User: This target ends in a phenylalanine, and several side chains of a nanobody gather around that last ring. The target is the Bacillus chromosome partitioning protein ParB, possibly just one domain of it.

Target sequence: MNSFFIDIFKVQPSQLFLNNDKIMRLQQTFSPPVFALHTPLPIKQLDDKIIFTDGHTRAYLYWQANIKEIPVYWDDDPLHYDLYKLCVDWCLTEQVFHIGHLQHRILPHSQYETQWIKRCRDAEKSLTNYTLF

Starting nanobody: QVQLQESGGGLVEAGGSLRLSCLGSGLLSSFIKLGWFRQAPGKEREFVASISTRDGSTNYADSVKGRFTISRDNAKNTVYLQMSSLKPEDTAVYYCAGRRNAINIVWGQGTQVTVSS

The two are predicted to dock like this:
């Protein structure tokens, strides 16, 4: 895995909300100033944008710590591109253009499940025509 | 980056039992959920069973309830599918799957299960 640093503001989020329970848990062990302690964040080219494919909570903690250059790597997993495109479109519509725009979209776990996870499951179901988990 | 590898498939007589294993190249606890899917020739891939890494809750397709059990062994970084009372209609390639996040699922390569009558 080849990691490098990127301007945090140049990476487009692919989710609309953050889970407060996950933020609280990661704050106990995540030490943004010491990059060697942390796995770099996965990114991918999607159309004309570089997006986060995962790691939004860690990216948020970097942003909160005022760290503008973050460690990343190119995500080489097979991705559900149609669903990622839809999620990015939702972000653009809601004017979520960088991780800092999620600062007012932090939800308690139960609301994160109903407002984000279920929304993604419903969209996935309509795109794939079979039950996923 | 976690890769999934299934094992334990094979030929078994109807009414028999078989245990499938799925090993991760990295921690399976990094997934939100782990599960098994299957695909018979000429059919769509279908859900079989899942287990949450958060609280251990399980879910099963109706066609396998009471016959199949999903479980985890965190020390061995492995998820299992215990299959019993096997029927010829259970014949399929079985895939281990991990829900990486709200959007993406990681798939294994599959293992063939053939149930003879």
């Amino acid at each position: 895995m080849n990691s490098f640093f990127i301007d945090i503001f140049k990476v487009q989020p692919s989710q609309l909300f953050l889970n407060n329970d996950k933020i609280m848990r990661l704050q106990q062990t995540f030490s943004p100033p010491v990059f060697a302690l942390h796995t770099p964040l996965p990114i991918k080219q999607l159309d004309d944008k570089i997006i986060f494919t995962d790691g939004h909570t860690r990216a948020y903690l970097y942003w909160q710590a005022n760290i503008k250059e973050i460690p990343v790597y190119w995500d080489d997993d097979p991705l559900h591109y149609d669903l990622y495109k839809l999620c990015v479109d939702w972000c653009l519509t809601e004017q979520v253009f960088h991780i800092g725009h999620l600062q007012h979209r932090i939800l308690p776990h139960s609301q994160y499940e109903t407002q984000w996870i279920k929304r993604c499951r419903d969209a996935e179901k309509s795109l794939t025509n079979y039950t996923l988990f | 980056q976690v890769q999934l590898q299934e094992s334990g498939g094979g030929l078994v007589e109807a009414g028999g039992s078989l245990r499938l294993s799925c090993l991760g190249s990295g921690l399976l606890s990094s997934f939100i959920k782990l599960g098994w899917f299957r695909q018979a020739p000429g059919k769509e891939r279908e859900f079989v069973a899942s287990i949450s890494t958060r609280d251990g809750s399980t879910n099963y397709a109706d066609s396998v309830k009471g016959r199949f059990t999903i479980s985890r062994d965190n020390a061995k970084n492995t998820v299992y599918l215990q299959m019993s009372s096997l029927k010829p209609e259970d014949t399929a390639v079985y895939y281990c799957a991990g829900r990486r996040n709200a959007i993406n699922i990681v798939w294994g390569q599959g293992t063939q299960v053939t149930v003879s009558s």

How do the two fit together?

Advisor: That ring is the target's F133, surrounded by the binder's K33, F37, F47, S50, A97, R99 and I105. The binder's CDR3 also reaches an acidic patch formed by the target's D54, D75 and D77, and a helical surface around L83, Y84 and C87. Numbering runs sequentially along each chain, without an antibody scheme. All structures and outcomes here are computed predictions, not measurements.

User: What does R100Y do in the binder's CDR3?

Advisor: Predicted binding is greatly reduced. R100 forms salt bridges with the target's D54, D75 and D77 and hydrogen-bonds to T53. The tyrosine variant has no reliable pose, plausibly because a neutral ring cannot balance the clustered negative charge.

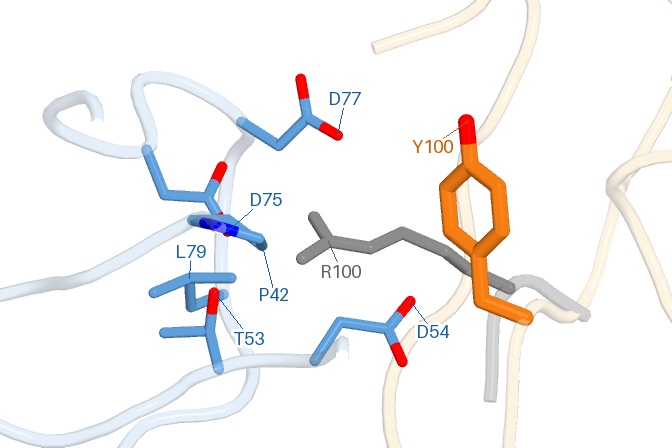
R100Y laid onto the earlier pose near the target's D54, D75 and D77, with the old side chain gray, the new one orange and target residues blue. The close-ups each come from a single predicted structure, whose polar contacts are dashed; the text follows the consensus of the predictions, so the two can differ.

User: What about A102P/I103L, further along the loop?

Advisor: Predicted binding is essentially unchanged. Proline keeps alanine's contact with the target's C120 and its backbone hydrogen bond to R121, and adds I117. Leucine, like isoleucine, rests against L83, Y84 and C87, and also reaches C120. These nonpolar replacements seem tolerated, but the starting design remains the running best.

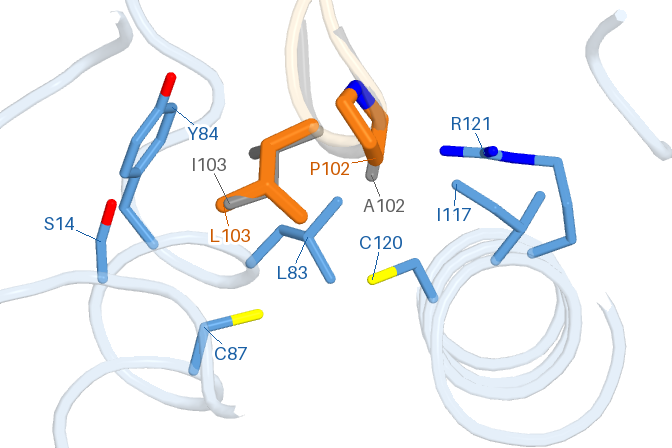
A102P/I103L beside the target's L83, Y84, C87, I117 and C120.

User: How does R100K fare, with the charge retained?

Advisor: It ranks lower, and its placement is uncertain. Charge alone appears insufficient: arginine's broad guanidinium group can engage several of the target's aspartates at once, which lysine's compact amine does less readily.

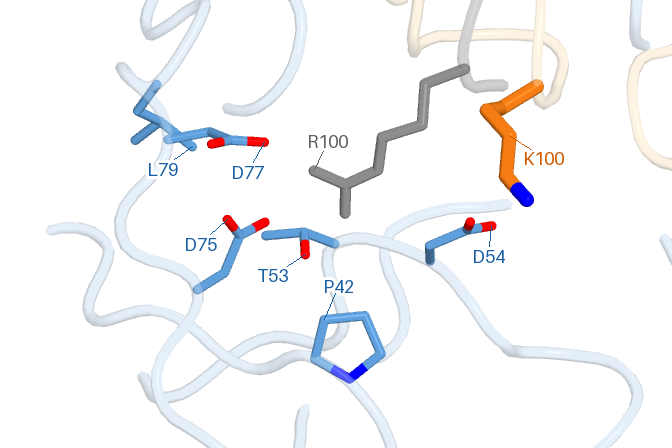
R100K near the target's T53, D54, D75 and D77.

User: And R99E?

Advisor: Computed binding goes down sharply. The binder's R99 lies against the target's F133, hydrogen-bonds to its backbone and pairs with E124, though it is also near the positive R121. No dependable pose emerges with glutamate, which might be repelled by E124.

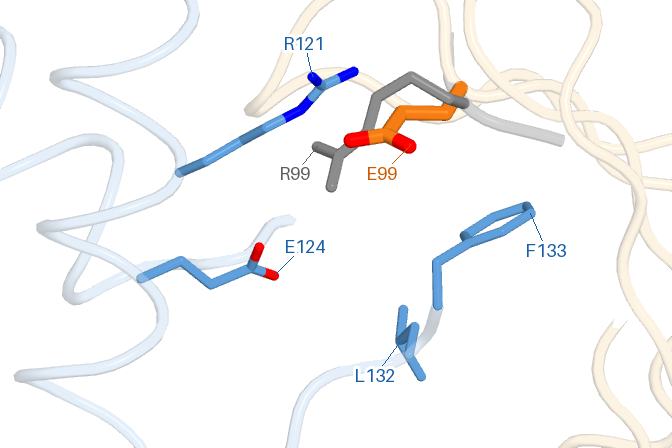
R99E among the target's R121, E124 and F133.

User: What happens with R100M?

Advisor: Predicted affinity is much lower, with no trustworthy pose. Methionine is long and flexible like arginine, but it cannot form the salt bridges, so length is probably not enough at the target's acidic patch.

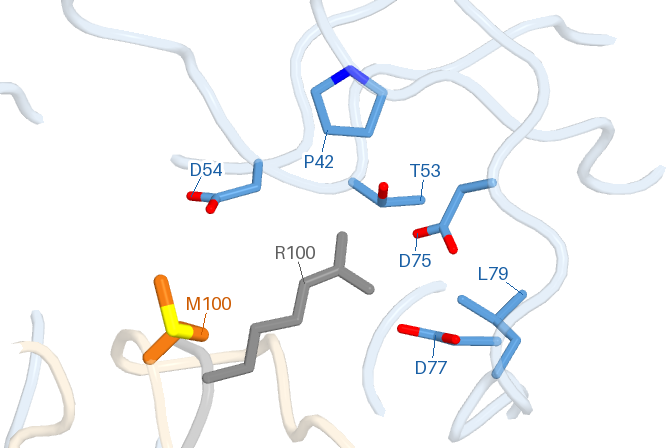
R100M facing the target's D54, D75 and D77.

User: Does R99K make a difference?

Advisor: It ranks far lower. Lysine could in principle still pair with the target's E124, yet the complex is not placed with confidence. Since both charges fare badly, the shape or hydrogen bonding of the side chain beside F133 may matter.

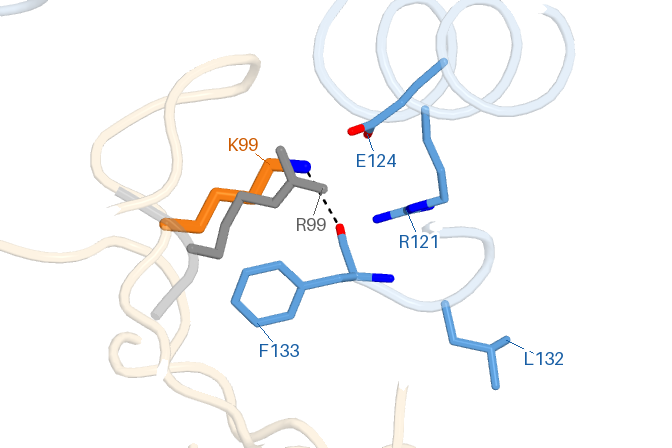
R99K near the target's E124 and F133.

User: And the combination K33S/R99K?

Advisor: Predicted binding is again greatly reduced. In the running best, the binder's K33, in CDR1, and R99 both touch the target's F133, while this variant has no settled pose. R99K does badly alone, so the effect of K33S cannot be read.

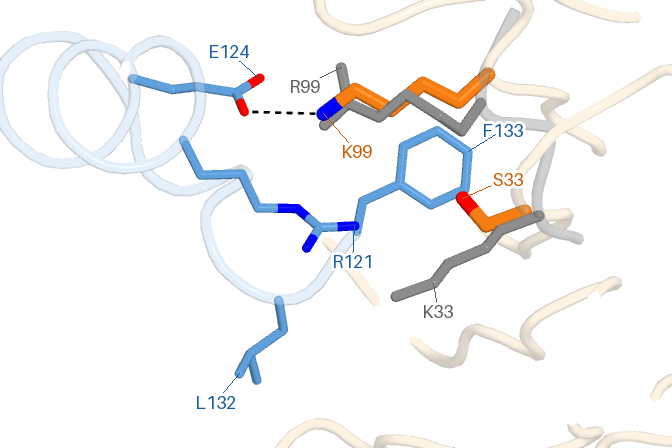
K33S/R99K with the target's R121, E124, L132 and F133.

User: What does I103S do?

Advisor: Computed binding drops steeply. The binder's I103 sits against the target's L83, Y84 and C87, and the serine variant cannot be positioned reliably. With leucine tolerated earlier, this surface seems to need a sizeable hydrophobic side chain, which serine lacks.

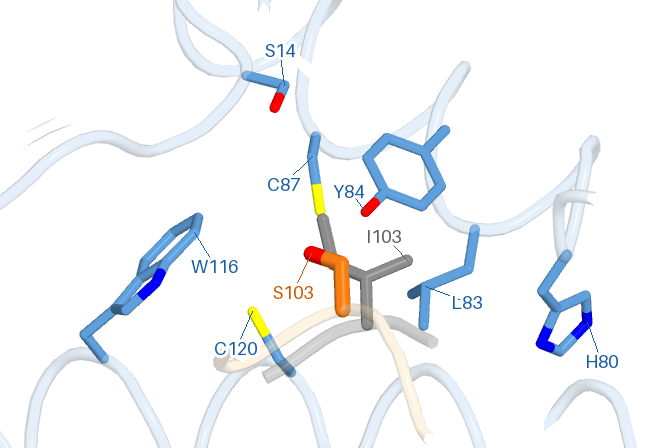
I103S at the target's L83, Y84 and C87.

User: How about I105M, also in CDR3?

Advisor: Predicted binding is improved, and this variant becomes the running best. Both side chains contact the target's F133. Nearby, the binder's F37 gains contact with Y130 and its W107 with L132, while A97 loses contact with F133 and R99 loses its hydrogen bond to that residue's backbone. Unbranched methionine may let the target's tail settle more broadly against the framework.

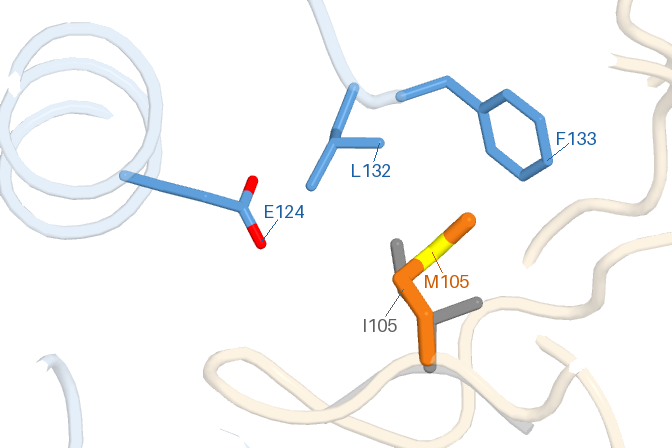
I105M beside the target's L132 and F133.

User: With M105 in place, what does R54Y do in CDR2?

Advisor: The variant ranks lower and is not kept. The binder's R54 only grazes the target's H109 in the running best, whereas tyrosine lies against it, and A97 regains contact with F133. These contacts do not explain the decline.

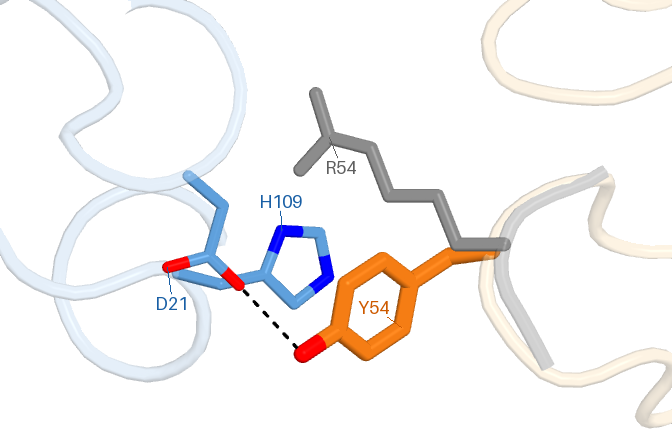
R54Y near the target's D21 and H109, with the old binder laid onto the new pose.

User: And G35S, in CDR1?

Advisor: Predicted affinity is far lower. The binder's G35 just brushes the target's F133, and serine yields no credible pose. Having no side chain, glycine probably leaves room that the ring needs.

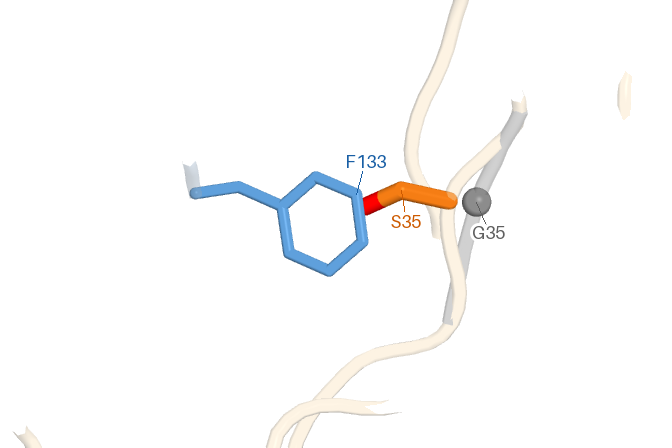
G35S laid onto the earlier pose beside the target's F133.

User: What does R100Y do now that M105 is present?

Advisor: Computed binding goes down heavily here too, leaving the pose unresolved. R100 still bridges the target's D54, D75 and D77 in the running best, and the swap at 105 apparently cannot compensate for losing that pairing.

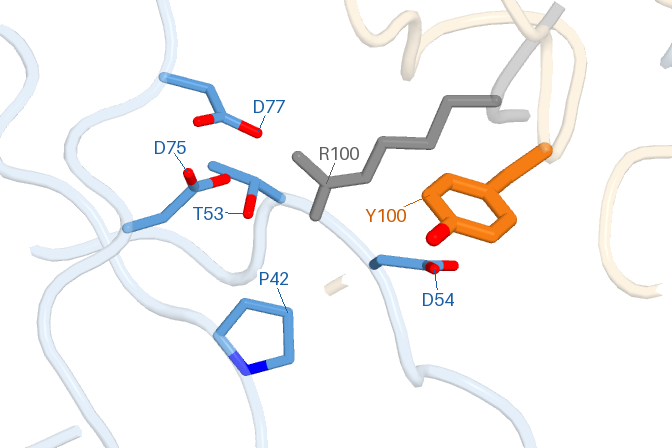
R100Y by the target's T53, D54, D75 and D77.

User: What about S50R, in CDR2?

Advisor: Predicted binding stays about level, so the running best stands. Arginine touches the target's F133 as serine does, and elsewhere the binder's Q1 gains a hydrogen bond to D76. Position 50 seems to have space for a longer side chain without profiting from it.

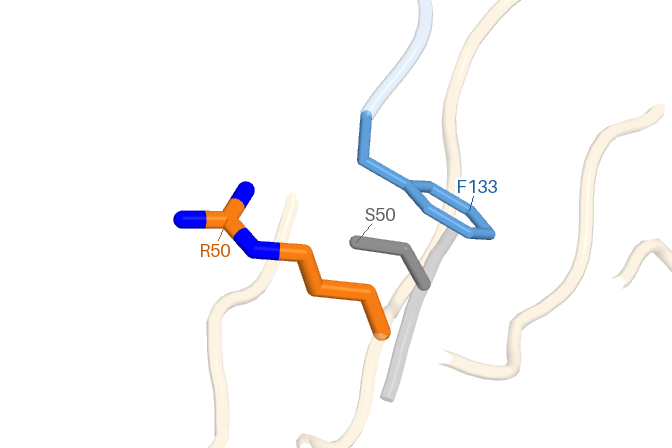
S50R next to the target's F133.

User: How does S50T/N104R compare?

Advisor: It ranks lower. Threonine maintains the contact with the target's F133. The binder's N104 hydrogen-bonds to the backbone of P78 and H80 and touches L79 and Y84; arginine retains only L79 and forms salt bridges with D75 and D77. R100 gives up those same aspartates, so the bridges merely change hands. A102 also loses its backbone bond to R121, while I103 gains C120. Either swap could be responsible for the decline.

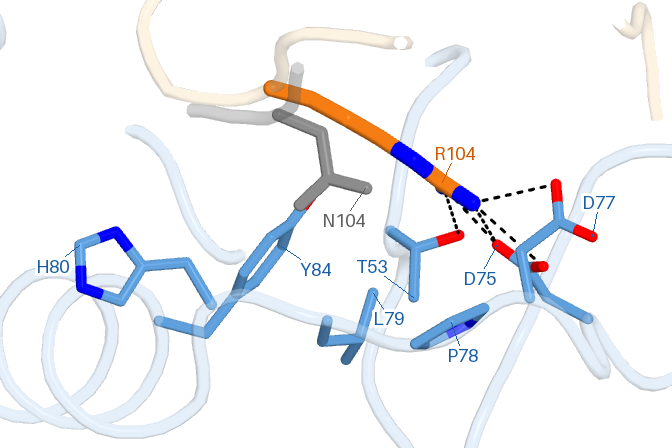
N104R near the target's D75, D77, L79 and Y84.

User: And N104K by itself?

Advisor: Predicted affinity is higher, making this the running best. Lysine also trades the backbone hydrogen bonds for salt bridges with the target's D75 and D77, with the same shifts at the binder's R100, A102 and I103. Unlike arginine, it stays against Y84 as well as L79, and it lies along D77. Its slimmer tip may fit better, though S50T clouds that comparison.

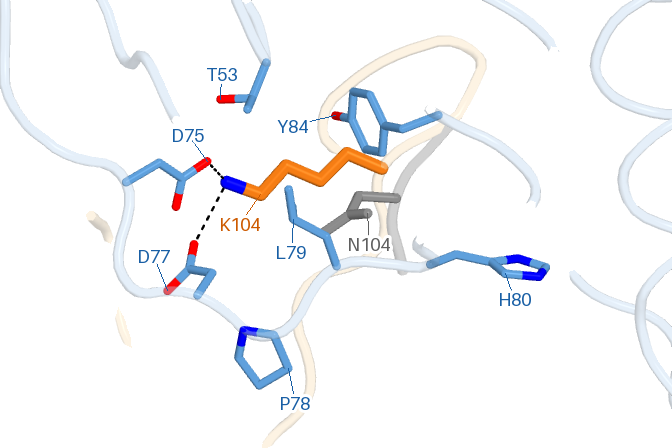
N104K among the target's D75, D77, L79 and Y84.

User: What does R54Y/R99Q do on top of M105 and K104?

Advisor: Computed binding goes up, and both swaps join the running best. The binder's R54 hydrogen-bonds to the target's H109 at this stage; tyrosine instead rests against H109 and D21 and hydrogen-bonds to D21. Glutamine at 99 keeps the F133 contact, giving up the E124 salt bridge but also escaping the like charge of R121. The binder's K33 now comes near R121, M105 reaches T131, and framework contacts with Y130 and L132 are lost.

A neutral amide may suit the mixed charges around 99 better than lysine or glutamate. However, R99Q never appears alone, and R54Y ranks lower on an earlier background, so neither can take sole credit.

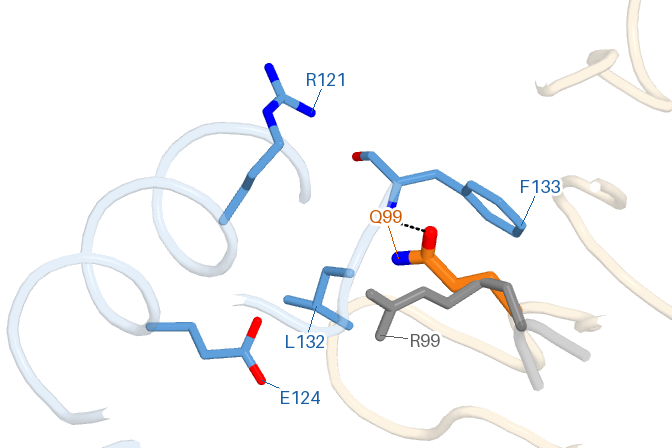
R99Q beside the target's R121, E124 and F133.

User: What about N101K, in CDR3?

Advisor: Predicted binding is severely reduced. The binder's N101 hydrogen-bonds to the target's D54 and the backbone of T53. Lysine might seem a good partner for an aspartate, but no convincing pose results, perhaps because it cannot reproduce the short amide's geometry.

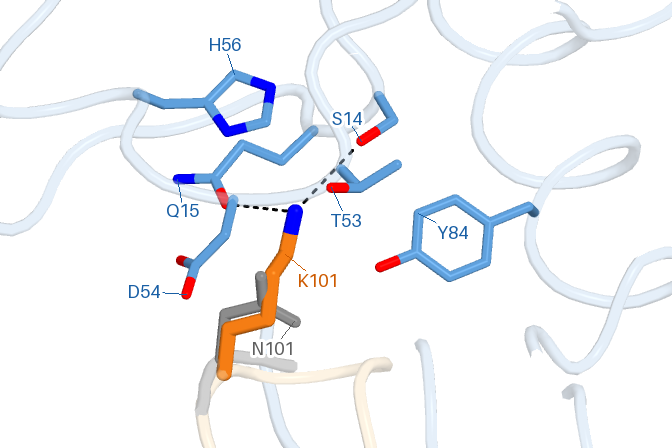
N101K near the target's Q15, T53 and D54.

User: And N101A?

Advisor: That ranks much lower as well. Alanine loses the hydrogen bonds to the target's T53 and D54 and makes only faint contact with Q15 and D54. Since a smaller and a larger residue both do poorly, asparagine's specific bonding is probably what counts.

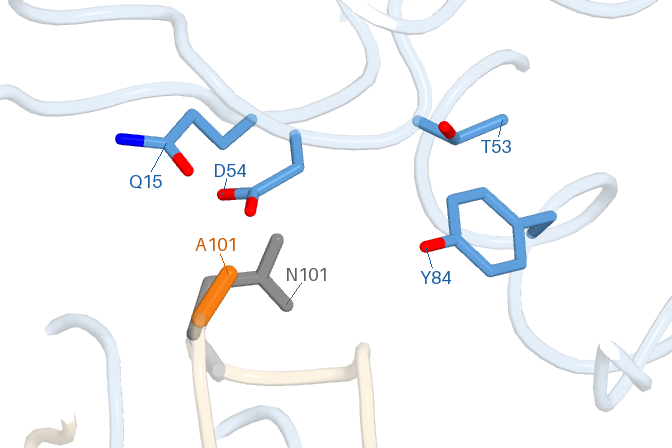
N101A near the target's Q15, T53 and D54.

User: Which design comes out on top?

Advisor: The one carrying R54Y/R99Q/N104K/I105M. It ranks far higher than the start and its interface is predicted with confidence, though whether it really binds is unknown.

Final nanobody: QVQLQESGGGLVEAGGSLRLSCLGSGLLSSFIKLGWFRQAPGKEREFVASISTYDGSTNYADSVKGRFTISRDNAKNTVYLQMSSLKPEDTAVYYCAGQRNAIKMVWGQGTQVTVSS

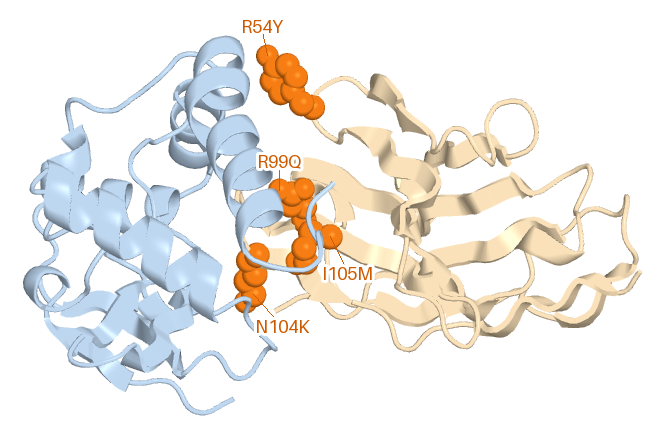
The whole final complex, with the target pale blue, the binder pale orange and the side chains that differ from the start as orange spheres.

User: So what does this target want from a binder?

Advisor: The predictions favor a roomy, largely nonpolar cradle for the target's F133, with the binder's F37 and F47 against the ring, glycine at 35 leaving space and methionine at 105 along the tail. Position 50 appears more forgiving.

At the acidic patch, they favor arginine at 100 and asparagine at 101 for the target's D54 and T53, with lysine at 104 for D75 and D77. The helical surface at L83, Y84 and C87 suits isoleucine or leucine at 103, with alanine or proline beside it at 102. Glutamine at 99 and tyrosine at 54 are supported only as a pair.

The swaps to avoid, by these predictions, are replacing R100 or N101, putting lysine or glutamate at 99, making 103 small and polar, and adding a side chain at 35. Matching charge is not sufficient, because shape and hydrogen bonding appear to matter too.